We start with an 86-residue minibinder that lays its first and fourth helices against its target, an Xcc1710-like domain-containing protein from a Gammaproteobacteria bacterium. Nothing here is measured: every structure and outcome is a computed prediction.

Here is the starting binder: MELTEEEKRRRIEARMRMIARVFAYIVENYGVESAKDMDEEEFKGLTVEEMKEIVEKIRKESDHPQVQEYLDVIDEVLDDIEEQLQ

And here is the target: MKETYNSLIESVGSGKIQYQGKWYEESLIIGIDKIIYPWKHPGVADLEVSDFESAFEGNTEVILLGTGRKQVFPDTHLVTKILKRGVGIEVMDSKSACRTFNLLVSEYRRPLAMLMLE

Predicted structure:
């Protein structure tokens, strides 16, 4: 698995992405070995630690939270709770999250991209 | 699935990068004289020991209960990271 996957996000369009030959038009979570689609989430300000459970149960090295068209930083209190769970998080707009996901995957790392596509 | 040593190290690095972001947030939003000239990139270059020194400087300088709460969590995370590095 580690040496054979070549799954990069192939295209990023207005409100959609192409991954593994399929177009996704709603928010989703992409990891090395999982896809959660659609991803139902509240707005950024209302995210809770429970929204990140898929990141805590596997081998995720870093969460890439793509907050849509623009970066919207979540409540700092939430961020500290995620840090206590043992996984780091990076926050950026969703296009940047896709690019960062591809970079990390190309370096054989294990990002979890949580992508808001509205 | 069991994490390799490299995966464990990368988790630590990602957590430390976000701690640096939280430091920058505290400085920007609460006005911390001890670190007023530092930005997120400079905080990202700190060792665990240097980060603990920043925590203590901010703790002594700030009256805000919210800042103290953030620092308590950061202390716990830094202790956990140190334990993992042994």

On the binder's first helix, Met18 rests in a hydrophobic patch formed by target Phe73, Val79, Leu83 and Ile89, while nearby arginines reach backbone and side chains around it. The fourth helix lies along the target helix running from Thr76 to Lys84. Each round changes the best binder so far, our baseline, and is judged against it.

Round one is Arg11Met/Ile19Val. Arg11 hydrogen-bonds to the backbone of target Gly58 and Thr60 and leans on Glu61, while Ile19 only grazes target Leu83. For this binder, the pair is predicted to hinder binding. Methionine keeps the Glu61 contact but loses the hydrogen bonds, a plausible cause, though Ile19Val may contribute.

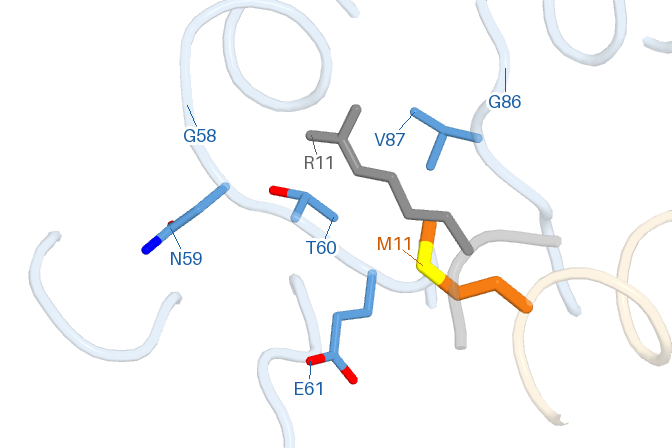
Arg11Met near target Gly58, Thr60 and Glu61, with the old side chain gray, the new one orange and target residues blue. Each close-up shows one of several predicted models, with close polar atoms joined by dashes; only those that persist from model to model count as bonds in the text.

Round two, Arg15Glu, replaces an arginine that hydrogen-bonds to the backbone of target Leu83 and lies against Leu83, Gly86 and Val87. Introducing it sharply lowers predicted affinity. No reliable bound arrangement emerges. Glutamate cannot donate a hydrogen bond to a backbone carbonyl, and its charge probably suits the end of this target helix poorly.

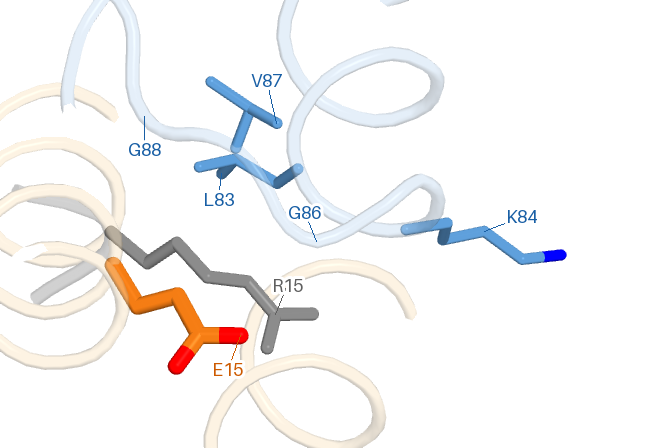
Arg15Glu, overlaid on the earlier pose, beside target Leu83, Gly86 and Val87.

In round three, Arg15Ala/Val73Ile changes that same arginine and a valine touching target Thr80 and Lys84. In the prediction, this binder falls far short of the baseline. Its placement is uncertain. With no negative charge added this time, I suspect that simply losing the arginine is costly, although the isoleucine could share the blame.

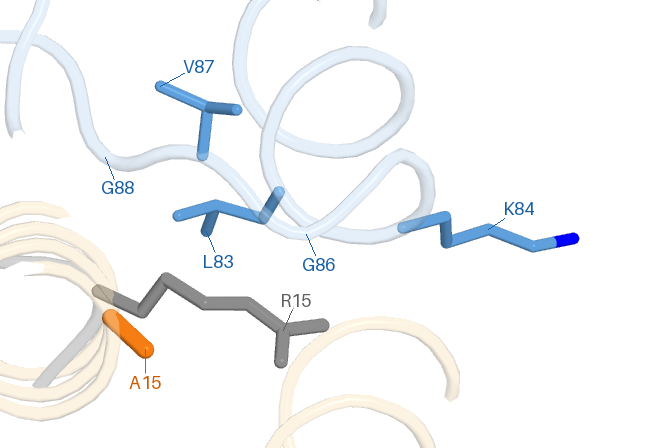
Arg15Ala, overlaid on the earlier pose, with target Leu83, Gly86 and Val87.

Round four is Tyr70Asn/Val77Asp. Tyr70 sits against target Thr76, and Val77 against target Leu83 and Lys84. There is reason to expect weaker binding from this pair. Asn70 keeps its contact and adds a hydrogen bond to Thr76, while Asp77 retains only Leu83. Putting a charge against leucine, or giving up the aromatic ring, may cost more than the new bond returns.

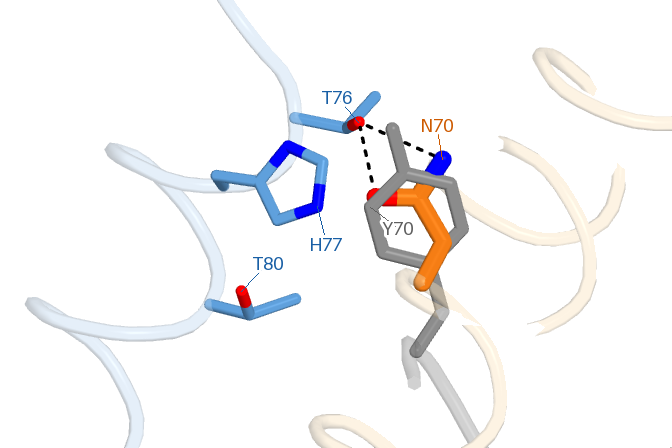
Tyr70Asn facing target Thr76, His77 and Thr80.

Round five brings Leu3Phe/Glu69Asp. Leu3, in the binder's opening loop, touches target Asn59, and Glu69, on the fourth helix, hydrogen-bonds to target His77. Together the changes are predicted to help binding greatly, and they become the baseline. Phe3 stays on Asn59, while Asp69 has no persistent partner. Elsewhere, binder Glu7 gains a salt bridge to target Arg110, and binder Arg11 trades the backbone of target Gly58 for that of Gly86. The larger ring may seat this end better, but we cannot credit either change alone.

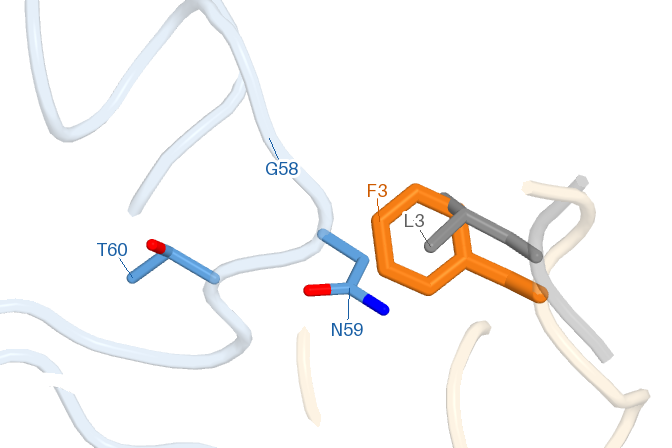
Leu3Phe beside target Gly58, Asn59 and Thr60.

Round six is Ala35Leu/Glu76Trp. Ala35 is a loop residue with no regular target contact, and Glu76 forms a salt bridge with target Lys84. Introducing the pair raises predicted affinity, so both carry forward. Trp76 now lies against Lys84, and Leu35 stays out of the interface. A broad ring covering the lysine's hydrocarbon stem may be worth more than an exposed salt bridge, though Leu35 could act indirectly.

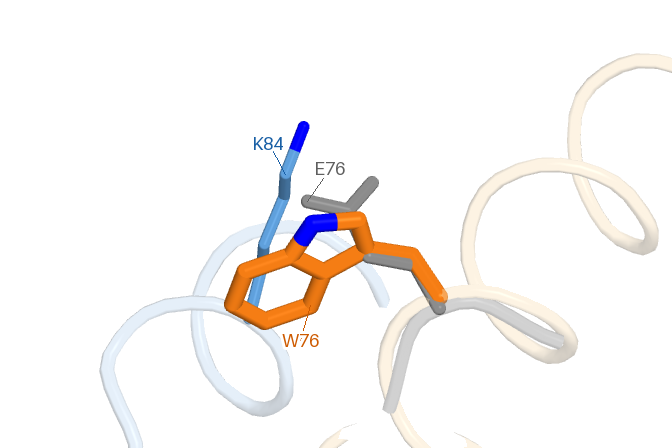
Glu76Trp next to target Lys84.

Round seven is Arg21Asn. In the baseline, this first-helix arginine hydrogen-bonds to target Gln71 and rests on Phe73. As modelled, the variant underperforms the baseline by a wide margin. Asn21 still touches Phe73, but the hydrogen bond goes, binder Met18 loses target Phe73, and binder Val77 loses target Lys84. Arginine's long reach and flat, bond-donating tip seem to support the surrounding packing.

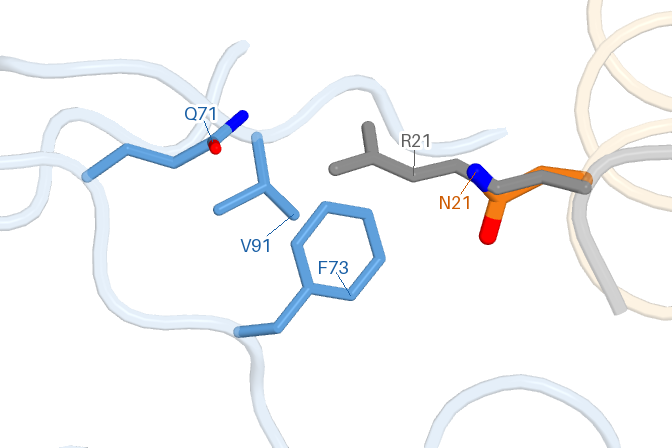
Arg21Asn with target Gln71, Phe73 and Val91.

Round eight, Glu7Asn, changes a glutamate that pairs with target Arg110 but also presses against the like-charged target Glu61. We can expect binding to be neither stronger nor weaker, and the baseline keeps Glu7. Asn7 hydrogen-bonds to Glu61, and binder Phe3 picks up a contact with Arg110. Losing an attraction and a repulsion together may roughly cancel out.

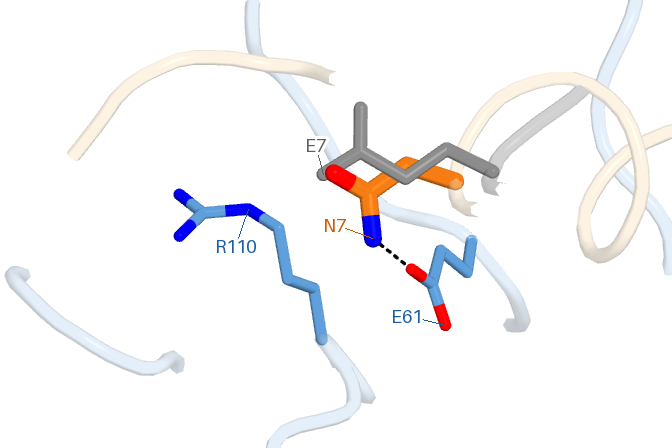
Glu7Asn near target Glu61 and Arg110.

Round nine, Arg15Thr/Val73Gly, returns to the arginine at the backbone of target Leu83 and the valine on target Thr80 and Lys84. For this binder, the pair is predicted to hinder binding severely. No convincing complex results. Threonine probably lacks the reach to replace arginine, and glycine both removes packing and tends to loosen a helix.

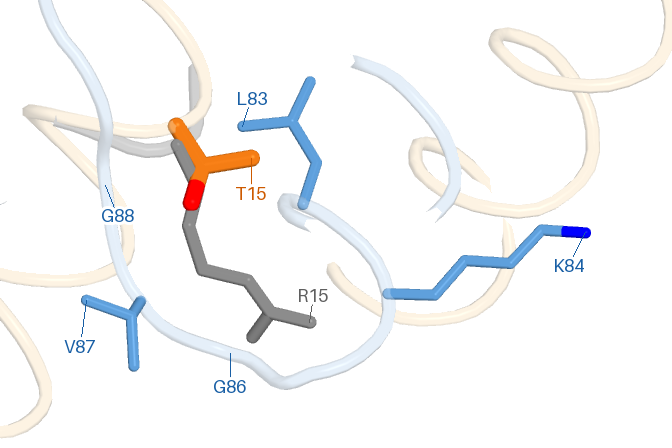
Arg15Thr beside target Leu83, Gly86 and Val87.

Round ten is Arg17Phe, at a first-helix position that forms a salt bridge with target Glu90. Introducing it lowers computed affinity. The ring finds no lasting contact, so the likely explanation is a charge pair lost with nothing in return.

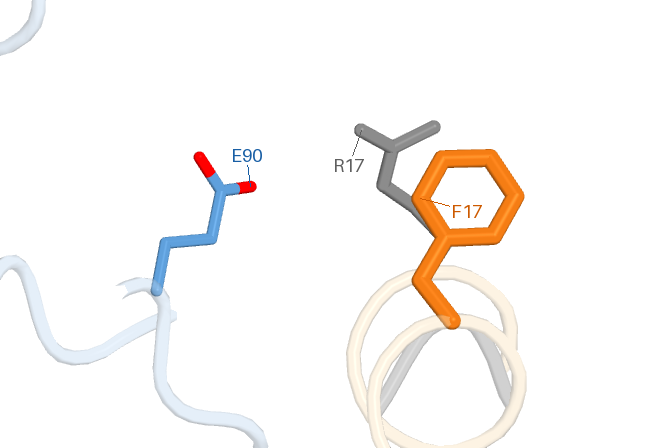
Arg17Phe opposite target Glu90.

Round eleven is Arg21Lys/Trp76Ile. The arginine engages target Gln71 and Phe73, and the tryptophan covers target Lys84. This binder is predicted to perform far below the baseline. It shifts on the target, and neither new residue holds a contact. Positive charge at 21 and hydrophobicity at 76 are apparently not enough together, perhaps because both flat groups are gone.

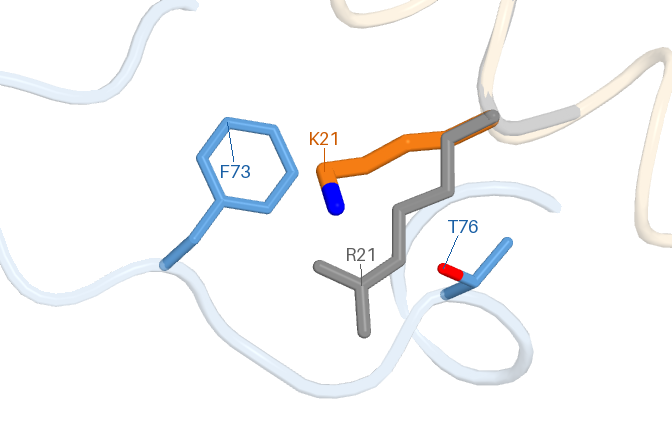
Arg21Lys near target Phe73 and Thr76, with the old binder overlaid on the new pose.

Round twelve, Met1Ala, trims the binder's first residue, which just brushes target Asn59. There is reason to expect about the same binding strength, and Met1 stays. Alanine makes only glancing contact with target Gly58 and Asn59, suggesting that this terminus contributes little.

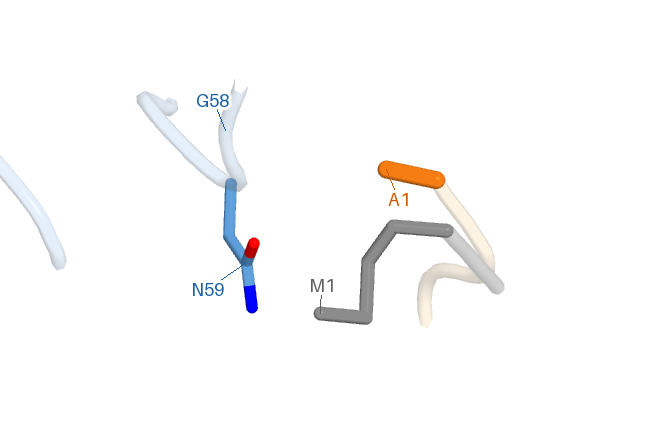
Met1Ala by target Gly58 and Asn59.

Round thirteen is Glu7Asp/Met18Tyr. Glu7 lies by target Glu61 and Arg110, and Met18 fills the patch of target Phe73, Val79, Leu83 and Ile89. The combination hinders predicted binding greatly. The binder cannot be placed with confidence, so I can only infer that a rigid, polar-tipped tyrosine fits poorly where flexible methionine sits.

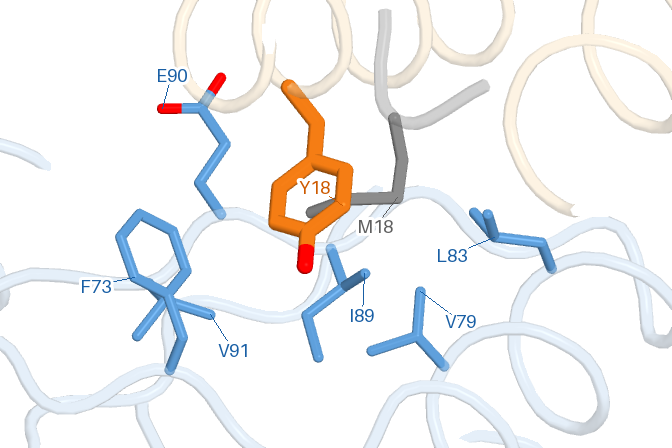
Met18Tyr among target Phe73, Val79, Leu83 and Ile89.

In round fourteen, Phe3Tyr/Val22Ala alters the ring on target Asn59 and a first-helix valine on target Thr76. Introducing both causes a large drop in modelled affinity. There is no dependable structure to explain why. The added hydroxyl might be hard to accommodate, or the alanine might leave a gap.

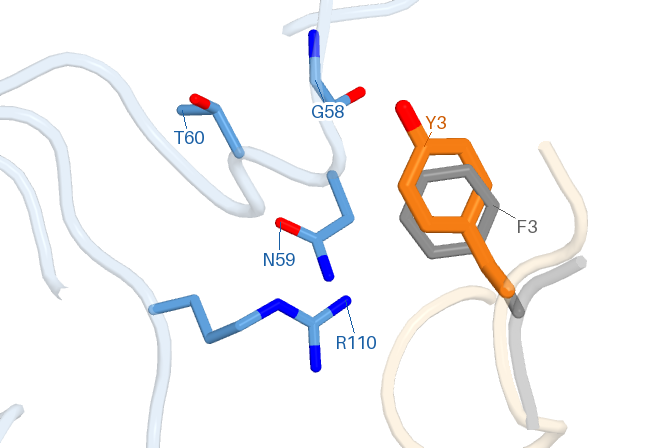
Phe3Tyr, overlaid on the earlier pose, near target Asn59, Thr60 and Arg110.

Round fifteen is Arg10Leu/Val77Arg. Arg10 forms a salt bridge with target Glu61 and lies against the like-charged target Arg109, while Val77 touches target Leu83 and Lys84. The prediction puts this binder far behind the baseline. Its position on the target is unresolved. Plausibly, one change removes a useful charge pair and the other crowds a long positive side chain against Lys84.

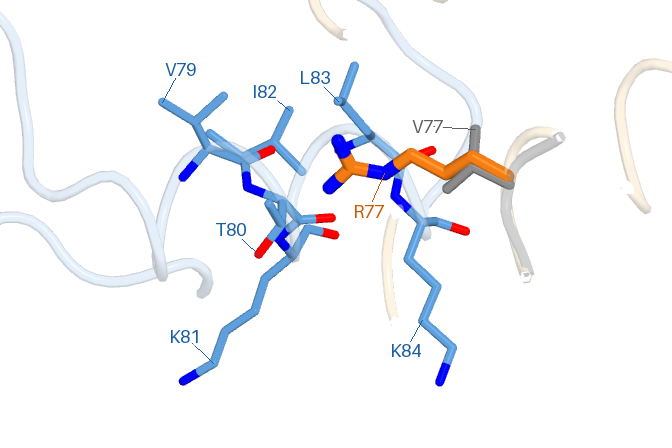
Val77Arg, overlaid on the earlier pose, with target Thr80, Leu83 and Lys84.

Round sixteen, Arg17Leu/Asp69Tyr, replaces the partner of target Glu90 and an aspartate that hardly reaches target His77. Here we can expect much weaker binding. No trustworthy pose is available. Leucine cannot form the salt bridge, as in round ten, and the bulky tyrosine may add a penalty of its own.

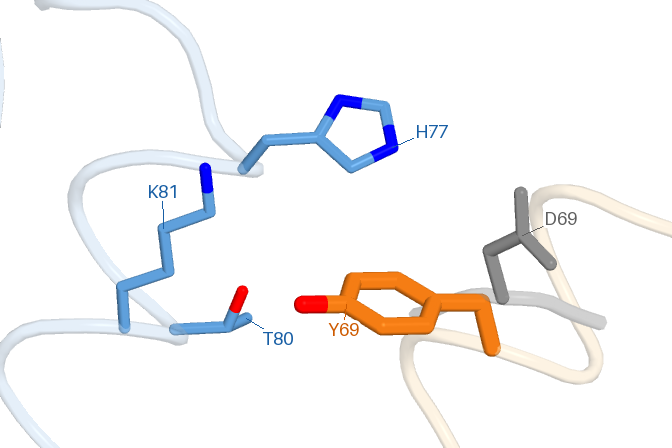
Asp69Tyr facing target His77, Thr80 and Lys81.

Round seventeen is Val73Asp, at the fourth-helix valine resting on target Thr80 and Lys84. For this binder, the change is predicted to help binding, and it joins the baseline. Aspartate keeps both contacts and adds a hydrogen bond to Thr80 and a salt bridge to Lys84. Both neighbors have polar ends that valine cannot use, which probably explains the gain.

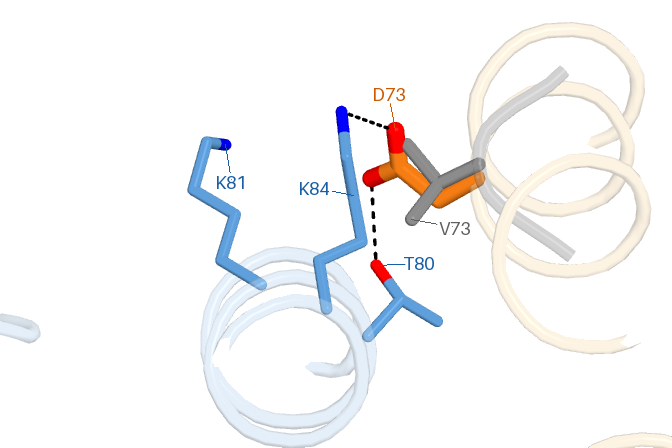
Val73Asp with target Thr80, Lys81 and Lys84.

Round eighteen is Glu7Asp/Tyr25Phe. Glu7 touches target Glu61 and pairs with Arg110, and Tyr25 leans on target Thr76. This binder is predicted to perform like the baseline, so neither change is kept. Phe25 holds the Thr76 contact. Asp7 loses the salt bridge and remains near Glu61, and binder Arg10 loses its own bridge to that residue. Meanwhile binder Phe3 spreads onto target Thr60, Glu61 and Arg110, which may compensate.

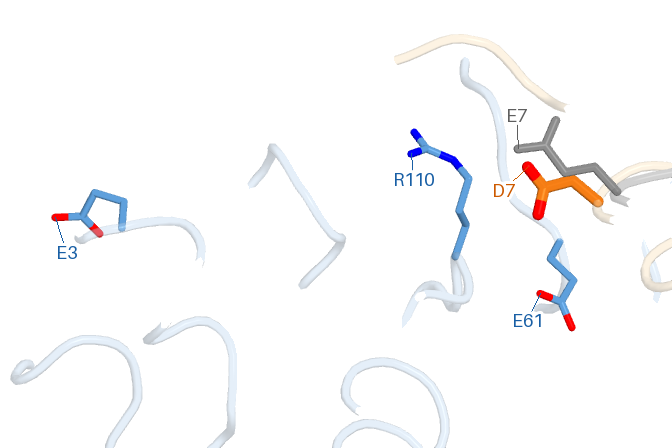
Glu7Asp near target Glu3, Glu61 and Arg110.

The best design overall is therefore the one from round seventeen, carrying Leu3Phe/Ala35Leu/Glu69Asp/Val73Asp/Glu76Trp. It is predicted to bind far better than the start, with a confidently modelled interface.

Here is its sequence: MEFTEEEKRRRIEARMRMIARVFAYIVENYGVESLKDMDEEEFKGLTVEEMKEIVEKIRKESDHPQVQDYLDDIDWVLDDIEEQLQ

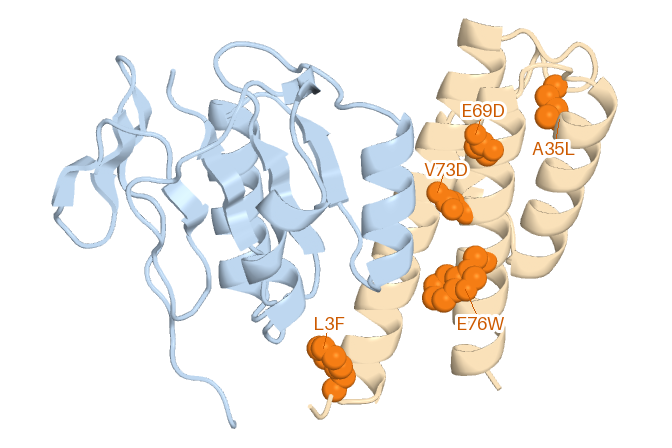
The whole final complex, with the target pale blue, the binder pale orange and side chains that differ from the start as orange spheres.

So what does this target want? On the binder's first helix, the predictions favor Arg15 for the backbone of target Leu83, Arg21 for target Gln71 and Phe73, and Arg17 for target Glu90, each supported by a single change. They also appear to favor flexible, hydrophobic Met18 in the central patch and Val22 on target Thr76, though that evidence comes from pairs.

On the fourth helix, they favor aspartate at 73 to engage target Thr80 and Lys84. Paired changes also point to tryptophan at 76, a small hydrophobic residue at 77 and, in the opening loop, phenylalanine at 3. Binder positions 1, 7 and 25 look tolerant of modest substitutions.

The predictions argue against replacing those three arginines, and more tentatively against tyrosine at 18 or either charge at 77. Positions 73 and 77 are only a helical turn apart and both touch target Lys84, yet a negative charge seems to suit only the one whose other neighbor is polar Thr80. Beside target Leu83, the predictions favor staying hydrophobic.